Mutating a minibinder against a TsetseEP domain-containing protein

The target, a TsetseEP domain-containing protein from the ananassae subgroup: MRALFLIVGLVLMTSASAYPGSYRNLICNFLNDVATFQRDAYSAAIHSTKSVVTEMINDLSTCEGLQPQMRILKDYLDRGKSISSRSSIEDQQEFLAAFPTNFNLTSKSLESCMHAPPMLGRTILGFVSSAFCEFPELEKRIIKGGNHLKEELDEDMLAQETQLFQLLDNFEKETDRVKRNNLADQISKMENDCL

The starting binder: MSEEEDDDFDKEELKKLKDDLKRLQDEIKETYENEDEESQKLIEELQEAIEEFQEVLKKLASNPNPTPEAKKEFVKDLRKLFDLILEFLKIFI

The predicted pose of the binder on its target:
Amino acid sequence: MRALFLIVGLVLMTSASAYPGSYRNLICNFLNDVATFQRDAYSAAIHSTKSVVTEMINDLSTCEGLQPQMRILKDYLDRGKSISSRSSIEDQQEFLAAFPTNFNLTSKSLESCMHAPPMLGRTILGFVSSAFCEFPELEKRIIKGGNHLKEELDEDMLAQETQLFQLLDNFEKETDRVKRNNLADQISKMENDCL
Amino acid sequence: MSEEEDDDFDKEELKKLKDDLKRLQDEIKETYENEDEESQKLIEELQEAIEEFQEVLKKLASNPNPTPEAKKEFVKDLRKLFDLILEFLKIFI
């Protein structure tokens, strides 16, 4: 899973930085890059979650004592069938946040199928490792791209984009992960102003 | 089926799980510095649980015939680790 989401659009900076009158293009390219990467990160997380739940259901299919729990996971997948990269970020977040609630395998239930736990452990850890790569890269892209904009724009241009740069400053200073995610979503949604 | 062999842990899977845990531990340490106080506490709890679980894995991997009680303890510790992992993921979604 290491080849994942390290492809960074480095083209953002090449042409627009030389032309102060085109500052709107610099900002909109940055916003498009952030929004695109956020969408890709959530799409990958959605896909990974659906894949890991499907794998769990298949791996545990012969575990008679776990079938009630597997039906809960199957219902979870069914509820998520319409969730995709085309869904709102809020809908994608809701689907992902529901996974822990629907993962209801107790120690006692797992004891009914003692051959499965090591394989299940590996399945969950692979999913966790995959998810950890996506969102730190989004944060890096927001911070690096935002700092690059500050270096390229003069004071008049910065003053015209006060809302964006306030959000970027708040994002960089915020340490609460929930609040940082909300700020990233607000920054990403500013792409709508670029059409 | 007489699947009493289903009660045996796959030693190859245990070894791979141990390697995966170490990789996850390294990724968490490298990726999540300068988090707020509550996140750091959860990260420390998760890292401690990973270390504790790795000792359980080492013990099971070196034992050709673990008792049913040892297998149950492994499952209990794995489930505890899952709880911490799922809490950790919630802070990024």
């Amino acid at each position: 899973m290491r080849a994942l989401f390290l492809i960074v659009g480095l083209v953002l900076m090449t042409s627009a930085s030389a032309y102060p009158g085109s500052y709107r293009n610099l900002i909109c390219n940055f916003l498009n890059d952030v929004a695109t990467f956020q969408r890709d990160a959530y799409s990958a997380a959605i896909h990974s979650t659906k894949s890991v739940v499907t794998e769990m259901i298949n791996d545990l299919s012969t575990c008679e004592g776990l079938q009630p729990q597997m039906r809960i996971l199957k219902d979870y997948l069914d509820r998520g069938k319409s969730i995709s990269s085309r869904s709102s970020i809020e809908d994608q977040q809701e689907f992902l946040a529901a996974f822990p609630t629907n993962f209801n395998l107790t120690s006692k239930s797992l004891e009914s199928c003692m051959h499965a736990p090591p394989m299940l452990g590996r399945t969950i850890l692979g999913f966790v490792s995959s998810a950890f790569c996506e969102f730190p890269e989004l944060e890096k892209r927001i911070i690096k791209g935002g700092n690059h904009l500050k270096e390229e724009l003069d004071e008049d241009m910065l003053a015209q984009e006060t809302q964006l740069f306030q959000l970027l400053d708040n994002f960089e200073k915020e340490t609460d992960r929930v609040k940082r995610n909300n700020l990233a979503d607000q920054i990403s949604k500013m792409e709508n102003d670029c059409l | 089926m007489s699947e009493e062999e289903d009660d045996d842990f796959d030693k190859e899977e245990l070894k791979k799980l141990k390697d995966d845990l170490k990789r996850l531990q390294d990724e968490i340490k490298e990726t999540y510095e300068n988090e707020d106080e509550e996140s750091q506490k959860l990260i420390e709890e998760l890292q401690e649980a990973i270390e504790e679980f790795q000792e359980v894995l080492k013990k099971l991997a070196s034992n050709p015939n673990p008792t049913p009680e040892a297998k149950k303890e492994f499952v209990k510790d794995l489930r505890k680790l899952f709880d911490l992992i799922l809490e950790f993921l919630k802070i990024f979604i």

The site was a largely helical, hydrophobic stretch of the target, running from L96, F99 and F103 past P117, G121 and L125 to F132, with charged residues such as R122 and R177 alongside. The binder met it mainly with its second and fourth helices. All structures and outcomes here were computed from models of the interface, not measured. Each step was compared with the current lead, initially the starting binder.

The first step, L21S+L78Y+I85M, made predicted binding much weaker. M85 reached target I124 and F127 as well as V128, but S21 all but lost target L125, and Y78 left P117 and G121 for I124. The binder shifted, perhaps because two leucine contacts were disturbed together.

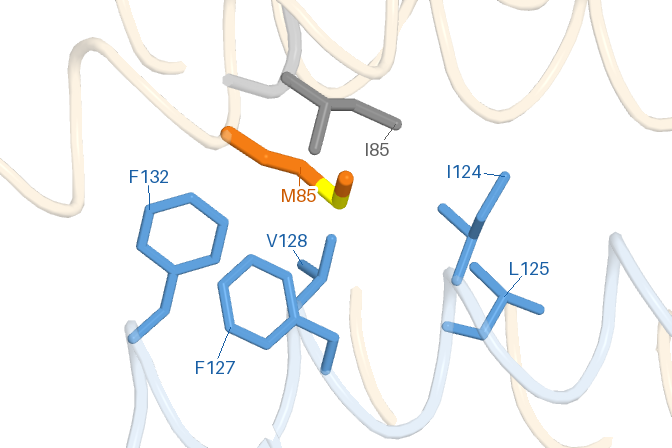
Binder I85M near target I124, F127 and V128, with the old side chain gray, the new one orange and target residues blue. Throughout, dashed lines are the polar contacts of just the one model drawn; the text follows the consensus of the predictions, so the two can differ.

With L17K+I28M+K72L, predicted affinity fell sharply. Binder L17 had rested on target G121, R122 and L125, whereas lysine reached only G126, plausibly a poor fit beside a positive arginine. L72 lost target E111, M28 gained little, and the pose moved.

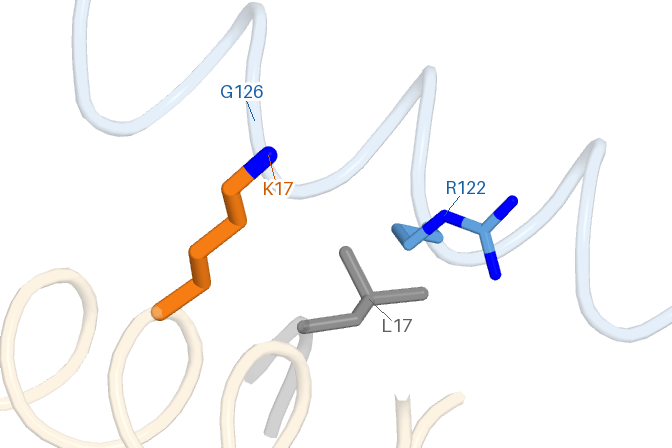
Binder L17K with target R122 and G126, the old binder overlaid on the new pose.

E35D+K71Q+F88L weakened predicted binding. The shorter D35 lost the salt bridge to target R177, while Q71 and L88 kept target M114 and F132 respectively. Either the lost bridge or the smaller side chain at 88 could have contributed.

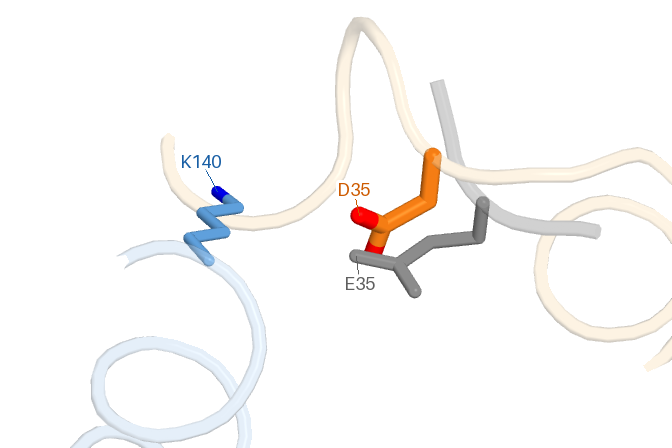
Binder E35D with target K140, the old binder overlaid on the new pose.

Predicted affinity decreased with D6G+E13W+E27Q. Tryptophan replaced the salt bridge from binder E13 to target R122 with only glancing contact, a likely cost. Q27 still hydrogen-bonded to target S129, through its backbone, and position 6 remained peripheral.

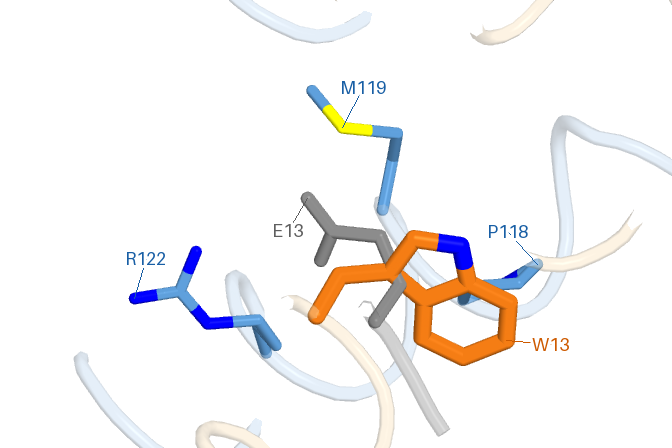
Binder E13W beside target P118, M119 and R122.

L24Q+I28T+E35N+K76P gave far weaker predicted binding, with no reliable placement of the binder. Its L24 had touched target V128, and E35 had paired with R177. Proline might have disrupted the fourth helix, but the new contacts could not be read.

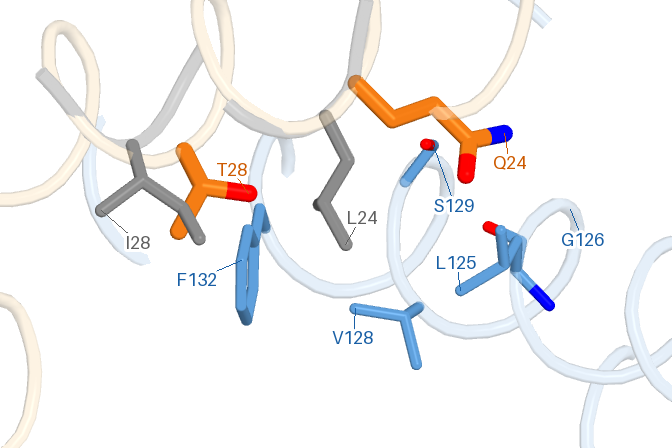
Binder L24Q and I28T near target L125, V128, S129 and F132, the variant overlaid on the earlier pose.

For D6E+L78F+R79S+F82I, predicted binding was stronger. Binder F78 added target L110 and L120 to the leucine's P117 and G121. Glycine has no side chain, so it probably left room for the flat ring. The smaller I82 kept target I124 and met L105, giving up F103, L120 and G121. S79 retained only target T106, and E6 made no lasting contact. The repacking looked favorable, though no mutation was isolated. All four were carried into the current lead.

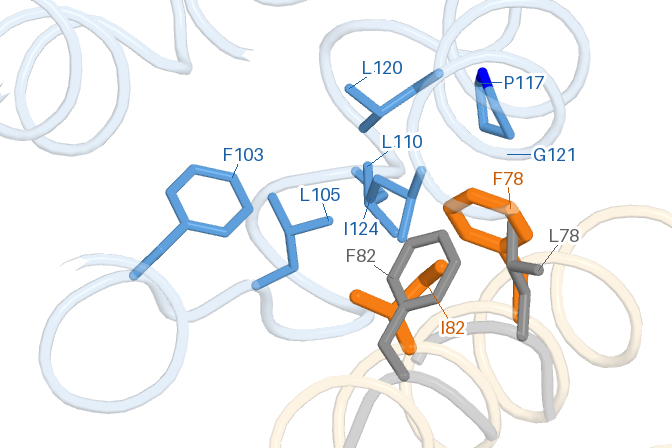
Binder L78F and F82I among target F103, L105, L110, P117, L120, G121 and I124.

D83N+I91M+I93Y left predicted affinity essentially unchanged. N83 gained a hydrogen bond to the backbone of target L105, and Y93 added F135 to L96 and A97. However, the binder's backbone bonds from 91 and 93 to target R177 and N181 disappeared, possibly offsetting the gains. The current lead stayed.

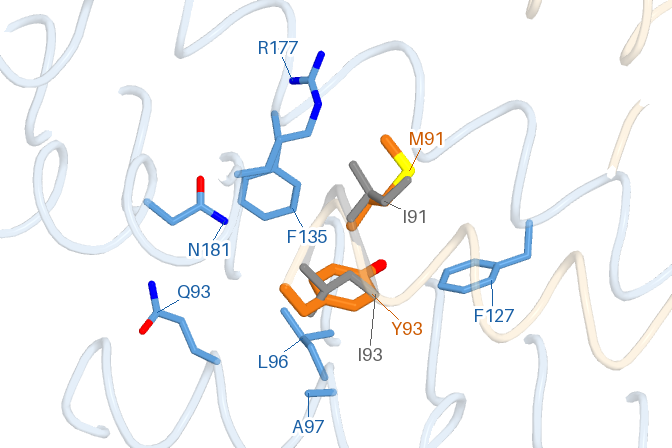
Binder I93Y and I91M near target L96, A97, F135, R177 and N181.

After D8E+D83S+L86V+K90Q, predicted binding was much weaker. V86 no longer reached target F99, Q90 lost T101, and E8 loosened from M114, while position 83 stayed marginal. Shortening binder L86 probably left the hydrophobic patch around target F99 and F103 underfilled.

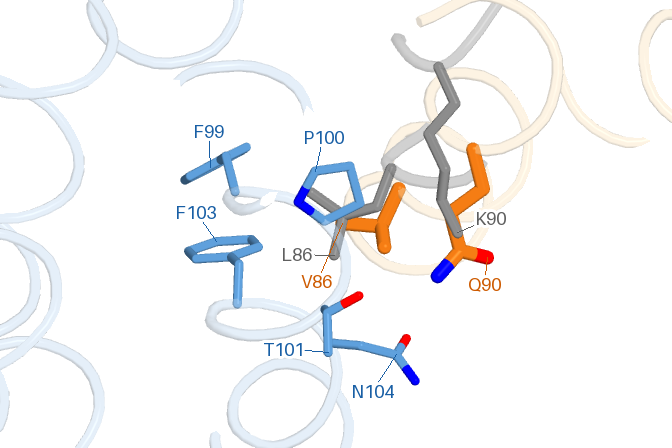
Binder L86V and K90Q beside target F99, P100, T101 and F103.

E35D+F78Y+I85Y brought a large decrease in predicted affinity. Binder Y78 hydrogen-bonded to the backbone of target P117 and G121 but lost L110 and L120, suggesting that a hydroxyl suited this nonpolar hollow poorly. The bulky Y85 settled on target I124 and V128, and D35 kept the R177 bridge this time.

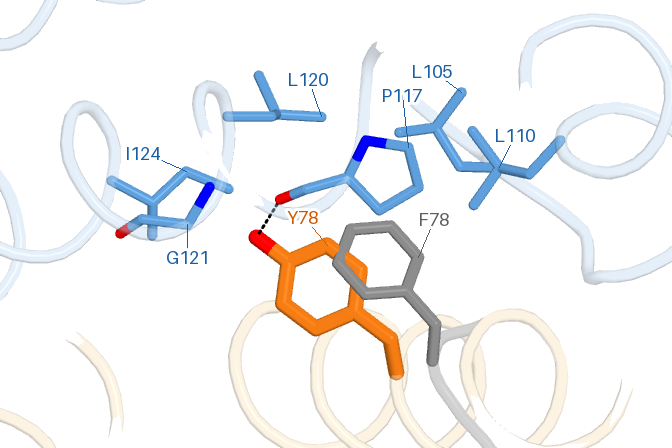
Binder F78Y among target L110, P117, L120 and G121.

Predicted affinity increased with D7N+F9I+E35S. Binder I9 held target M114 as phenylalanine had, N7 brushed M114 and H115, and S35 gave up the R177 salt bridge, which was evidently dispensable here. Elsewhere, binder E13 gained target P118 and F74 gained M114. These modest changes did not clearly explain the improvement. The variant became the current lead.

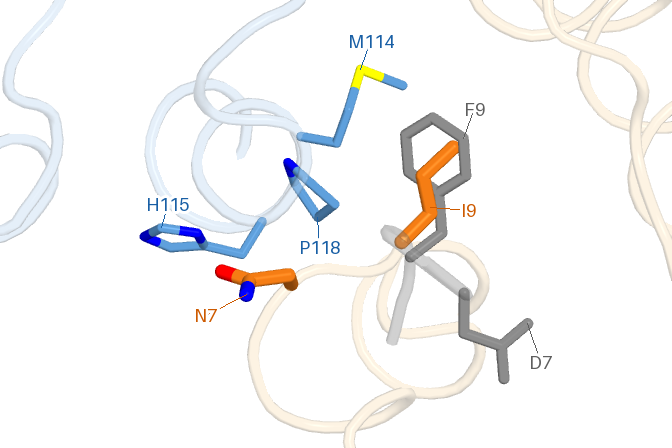
Binder D7N and F9I near target M114, H115 and P118, the old binder overlaid on the new pose.

E6Q+I91E+I93H weakened predicted binding greatly. Q6 gained backbone hydrogen bonds with target M114 and H115, but E91 lost its backbone bond to R177, and H93 lost F132 and the bond to N181. Polar replacements seemingly loosened the binder's C-terminal end.

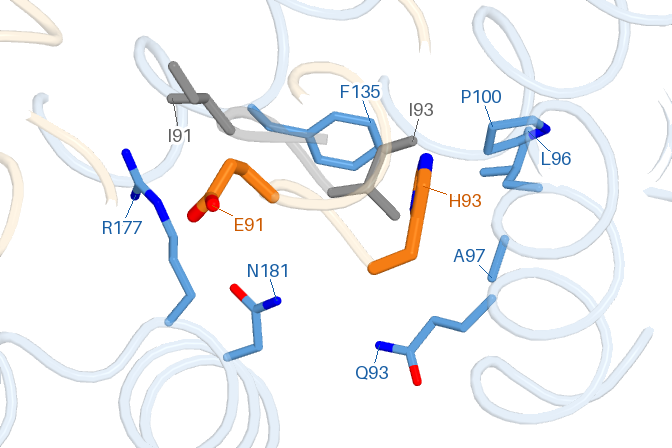
Binder I93H and I91E near target L96, A97, R177 and N181.

D20E+F74R+F88W+I91V sharply lowered predicted affinity and yielded no trustworthy pose. In the current lead, D20 paired with target R122, F74 covered M114 and P117, F88 touched V128, and I91 bonded to R177. Added charge or bulk on hydrophobic surfaces may have hurt, but the cause remained uncertain.

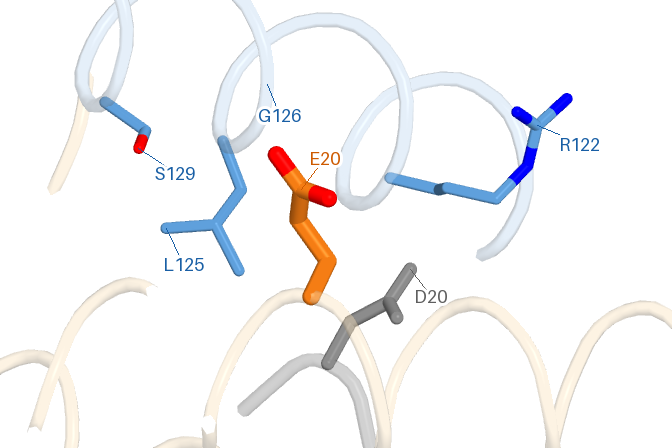
Binder D20E with target R122, L125, G126 and S129.

Predicted binding was far weaker for E6V+L17A+E30M+F78Y. A17 lost target G121 and R122, M30 lost the salt bridge to K140, and V6 had no stable partner. Binder Y78 kept the phenylalanine's contacts, so the other losses, or burial of its hydroxyl, were the likelier explanations.

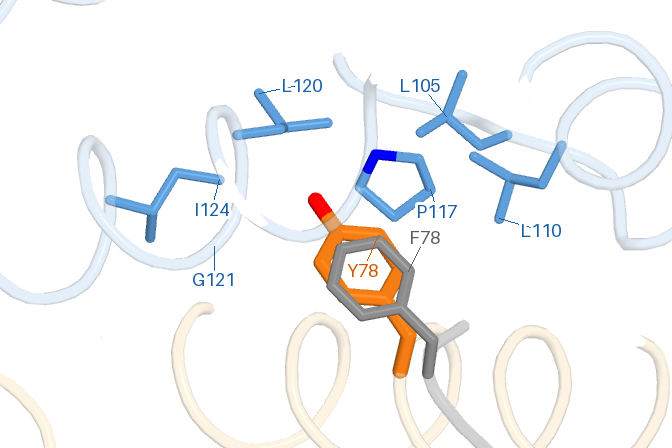
Binder F78Y with target L105, L110, P117, L120, G121 and I124.

With E27Q+D36S+F74Y+I93M, predicted affinity decreased. Q27 kept its hydrogen bond to target S129, and position 36 stayed marginal. Y74 lost target M114, while M93 retained L96 and gained F127 at the expense of A97, F132 and the N181 bond. Both ends of the fourth helix appeared less well seated.

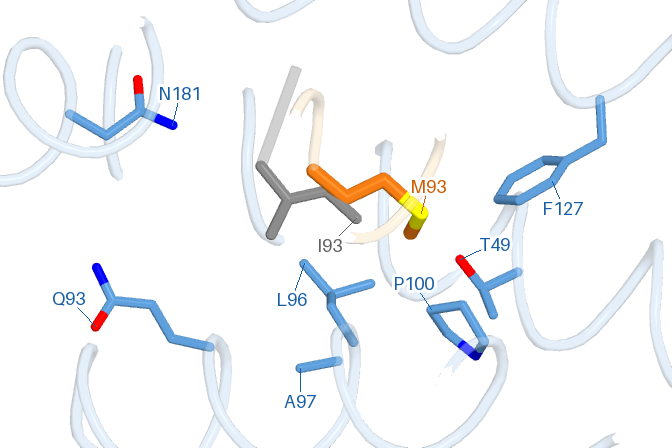
Binder I93M near target L96, A97, F127 and N181.

L14V+L24W+F74L+L89F gave weaker predicted binding. V14 kept target P118, W24 settled on L125, and F89 traded V128 for L96 and P100. Binder L74 lost target P117 and only grazed M114, a loss the new rings elsewhere apparently could not repay.

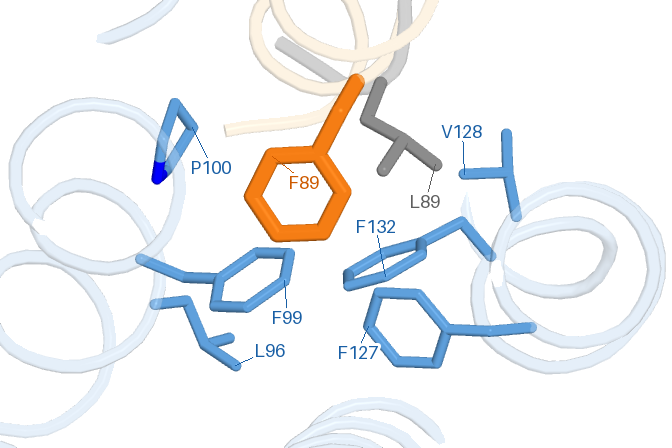
Binder L89F among target L96, P100, F127, V128 and F132.

Predicted affinity dropped steeply with D10E+D36E+F74R+I91M. E10 gained target P118, M91 kept the backbone bond to R177, and E36 lost a faint contact with T175. Binder R74 abandoned target M114 and P117 and the pose shifted, consistent with charge being unwelcome on that nonpolar surface.

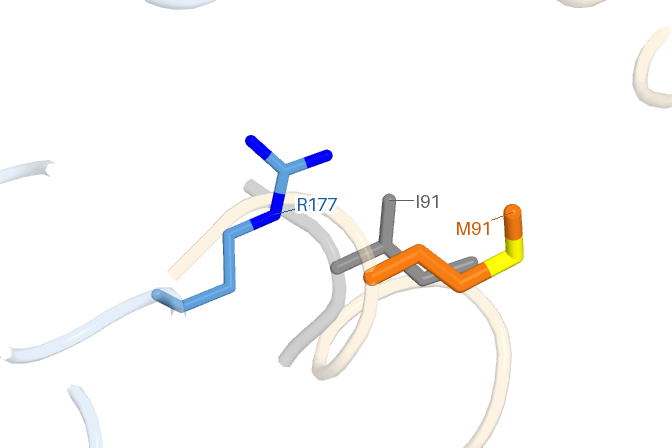
Binder I91M beside target R177.

L17F+K90E+I93Y made predicted binding weaker. F17 added target L125, but E90 lost its contact and hydrogen bond with T101. Y93 reached target F135 while losing A97, F132 and the N181 bond. Tyrosine there had been tolerated in an earlier combination, casting more suspicion on the other two mutations.

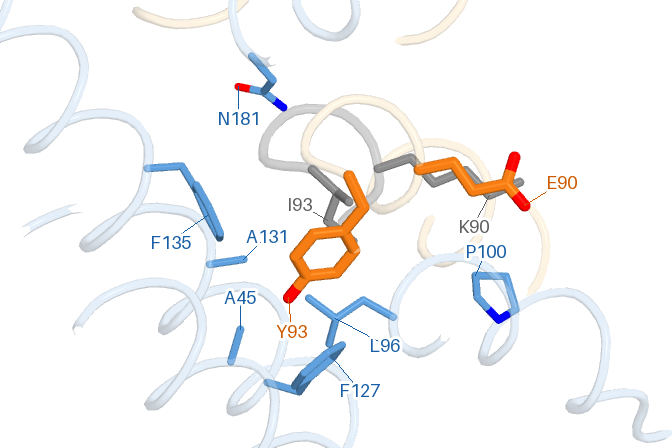
Binder I93Y and K90E near target L96, P100, F135 and N181.

For I9S+F78Y+F88Y, predicted binding was much weaker. S9 lost target M114, while Y88 stayed on V128. Binder Y78 again hydrogen-bonded to the backbone of target P117 and G121 and lost L120. Reduced hydrophobic packing at 9 and 78 was a plausible cause.

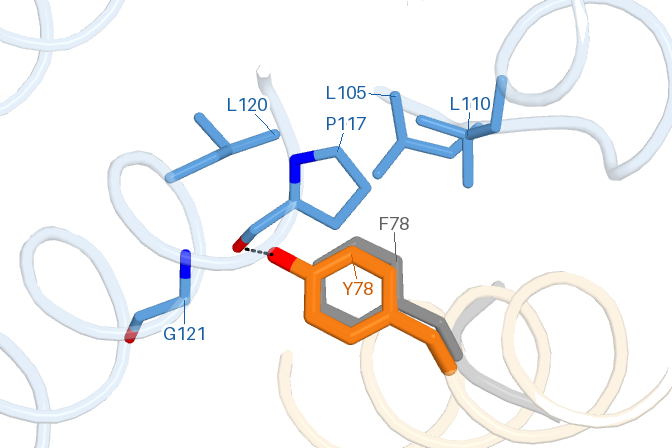
Binder F78Y beside target L110, P117, L120 and G121.

The best design combined D6E+L78F+R79S+F82I with D7N+F9I+E35S. Its predicted binding was much stronger than that of the start, and its interface was modelled with confidence.

Its sequence: MSEEEENDIDKEELKKLKDDLKRLQDEIKETYENSDEESQKLIEELQEAIEEFQEVLKKLASNPNPTPEAKKEFVKDFSKLIDLILEFLKIFI

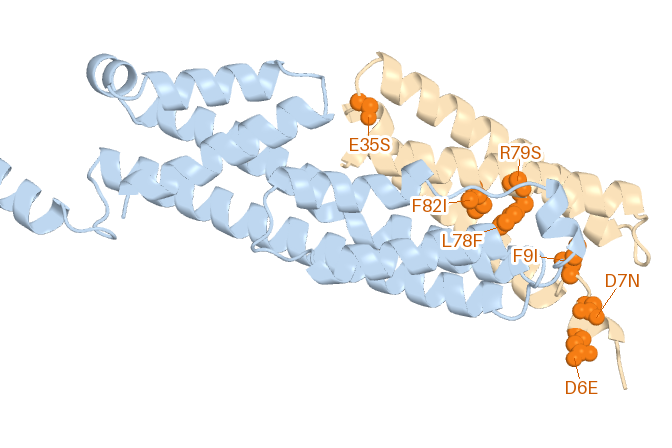
The final complex, with the target pale blue, the binder pale orange and side chains changed from the start as orange spheres.

Because mutations always came in groups, the preferences at single positions remained inferences. The predictions favored a hydrophobic face along the binder's fourth helix: phenylalanine at 78 against target L110, P117, L120 and G121, isoleucine at 82 against L105 and I124, and phenylalanine at 74 over M114 and P117. Further along, they favored leucines at 86 and 89 for the target's F99, F103, F127 and F132, and isoleucine at 93 on L96 and A97, with tyrosine tolerated there once. A nonpolar residue at binder position 9 suited target M114, and leucines at 17 and 21 suited the surface around G121 and L125.

Around that core, the favored design kept acidic side chains at binder positions 20 and 30 for target R122 and K140, and hydrogen bonds from E27 to target S129 and from K90 to target T101. The salt bridge to target R177 was optional. The predictions argued against tyrosine at binder position 78, arginine at 74, lysine at 17, and shortening the leucines at 17, 21 or 86. Extra hydrogen bonds did not rescue predicted affinity in variants that gave up hydrophobic packing.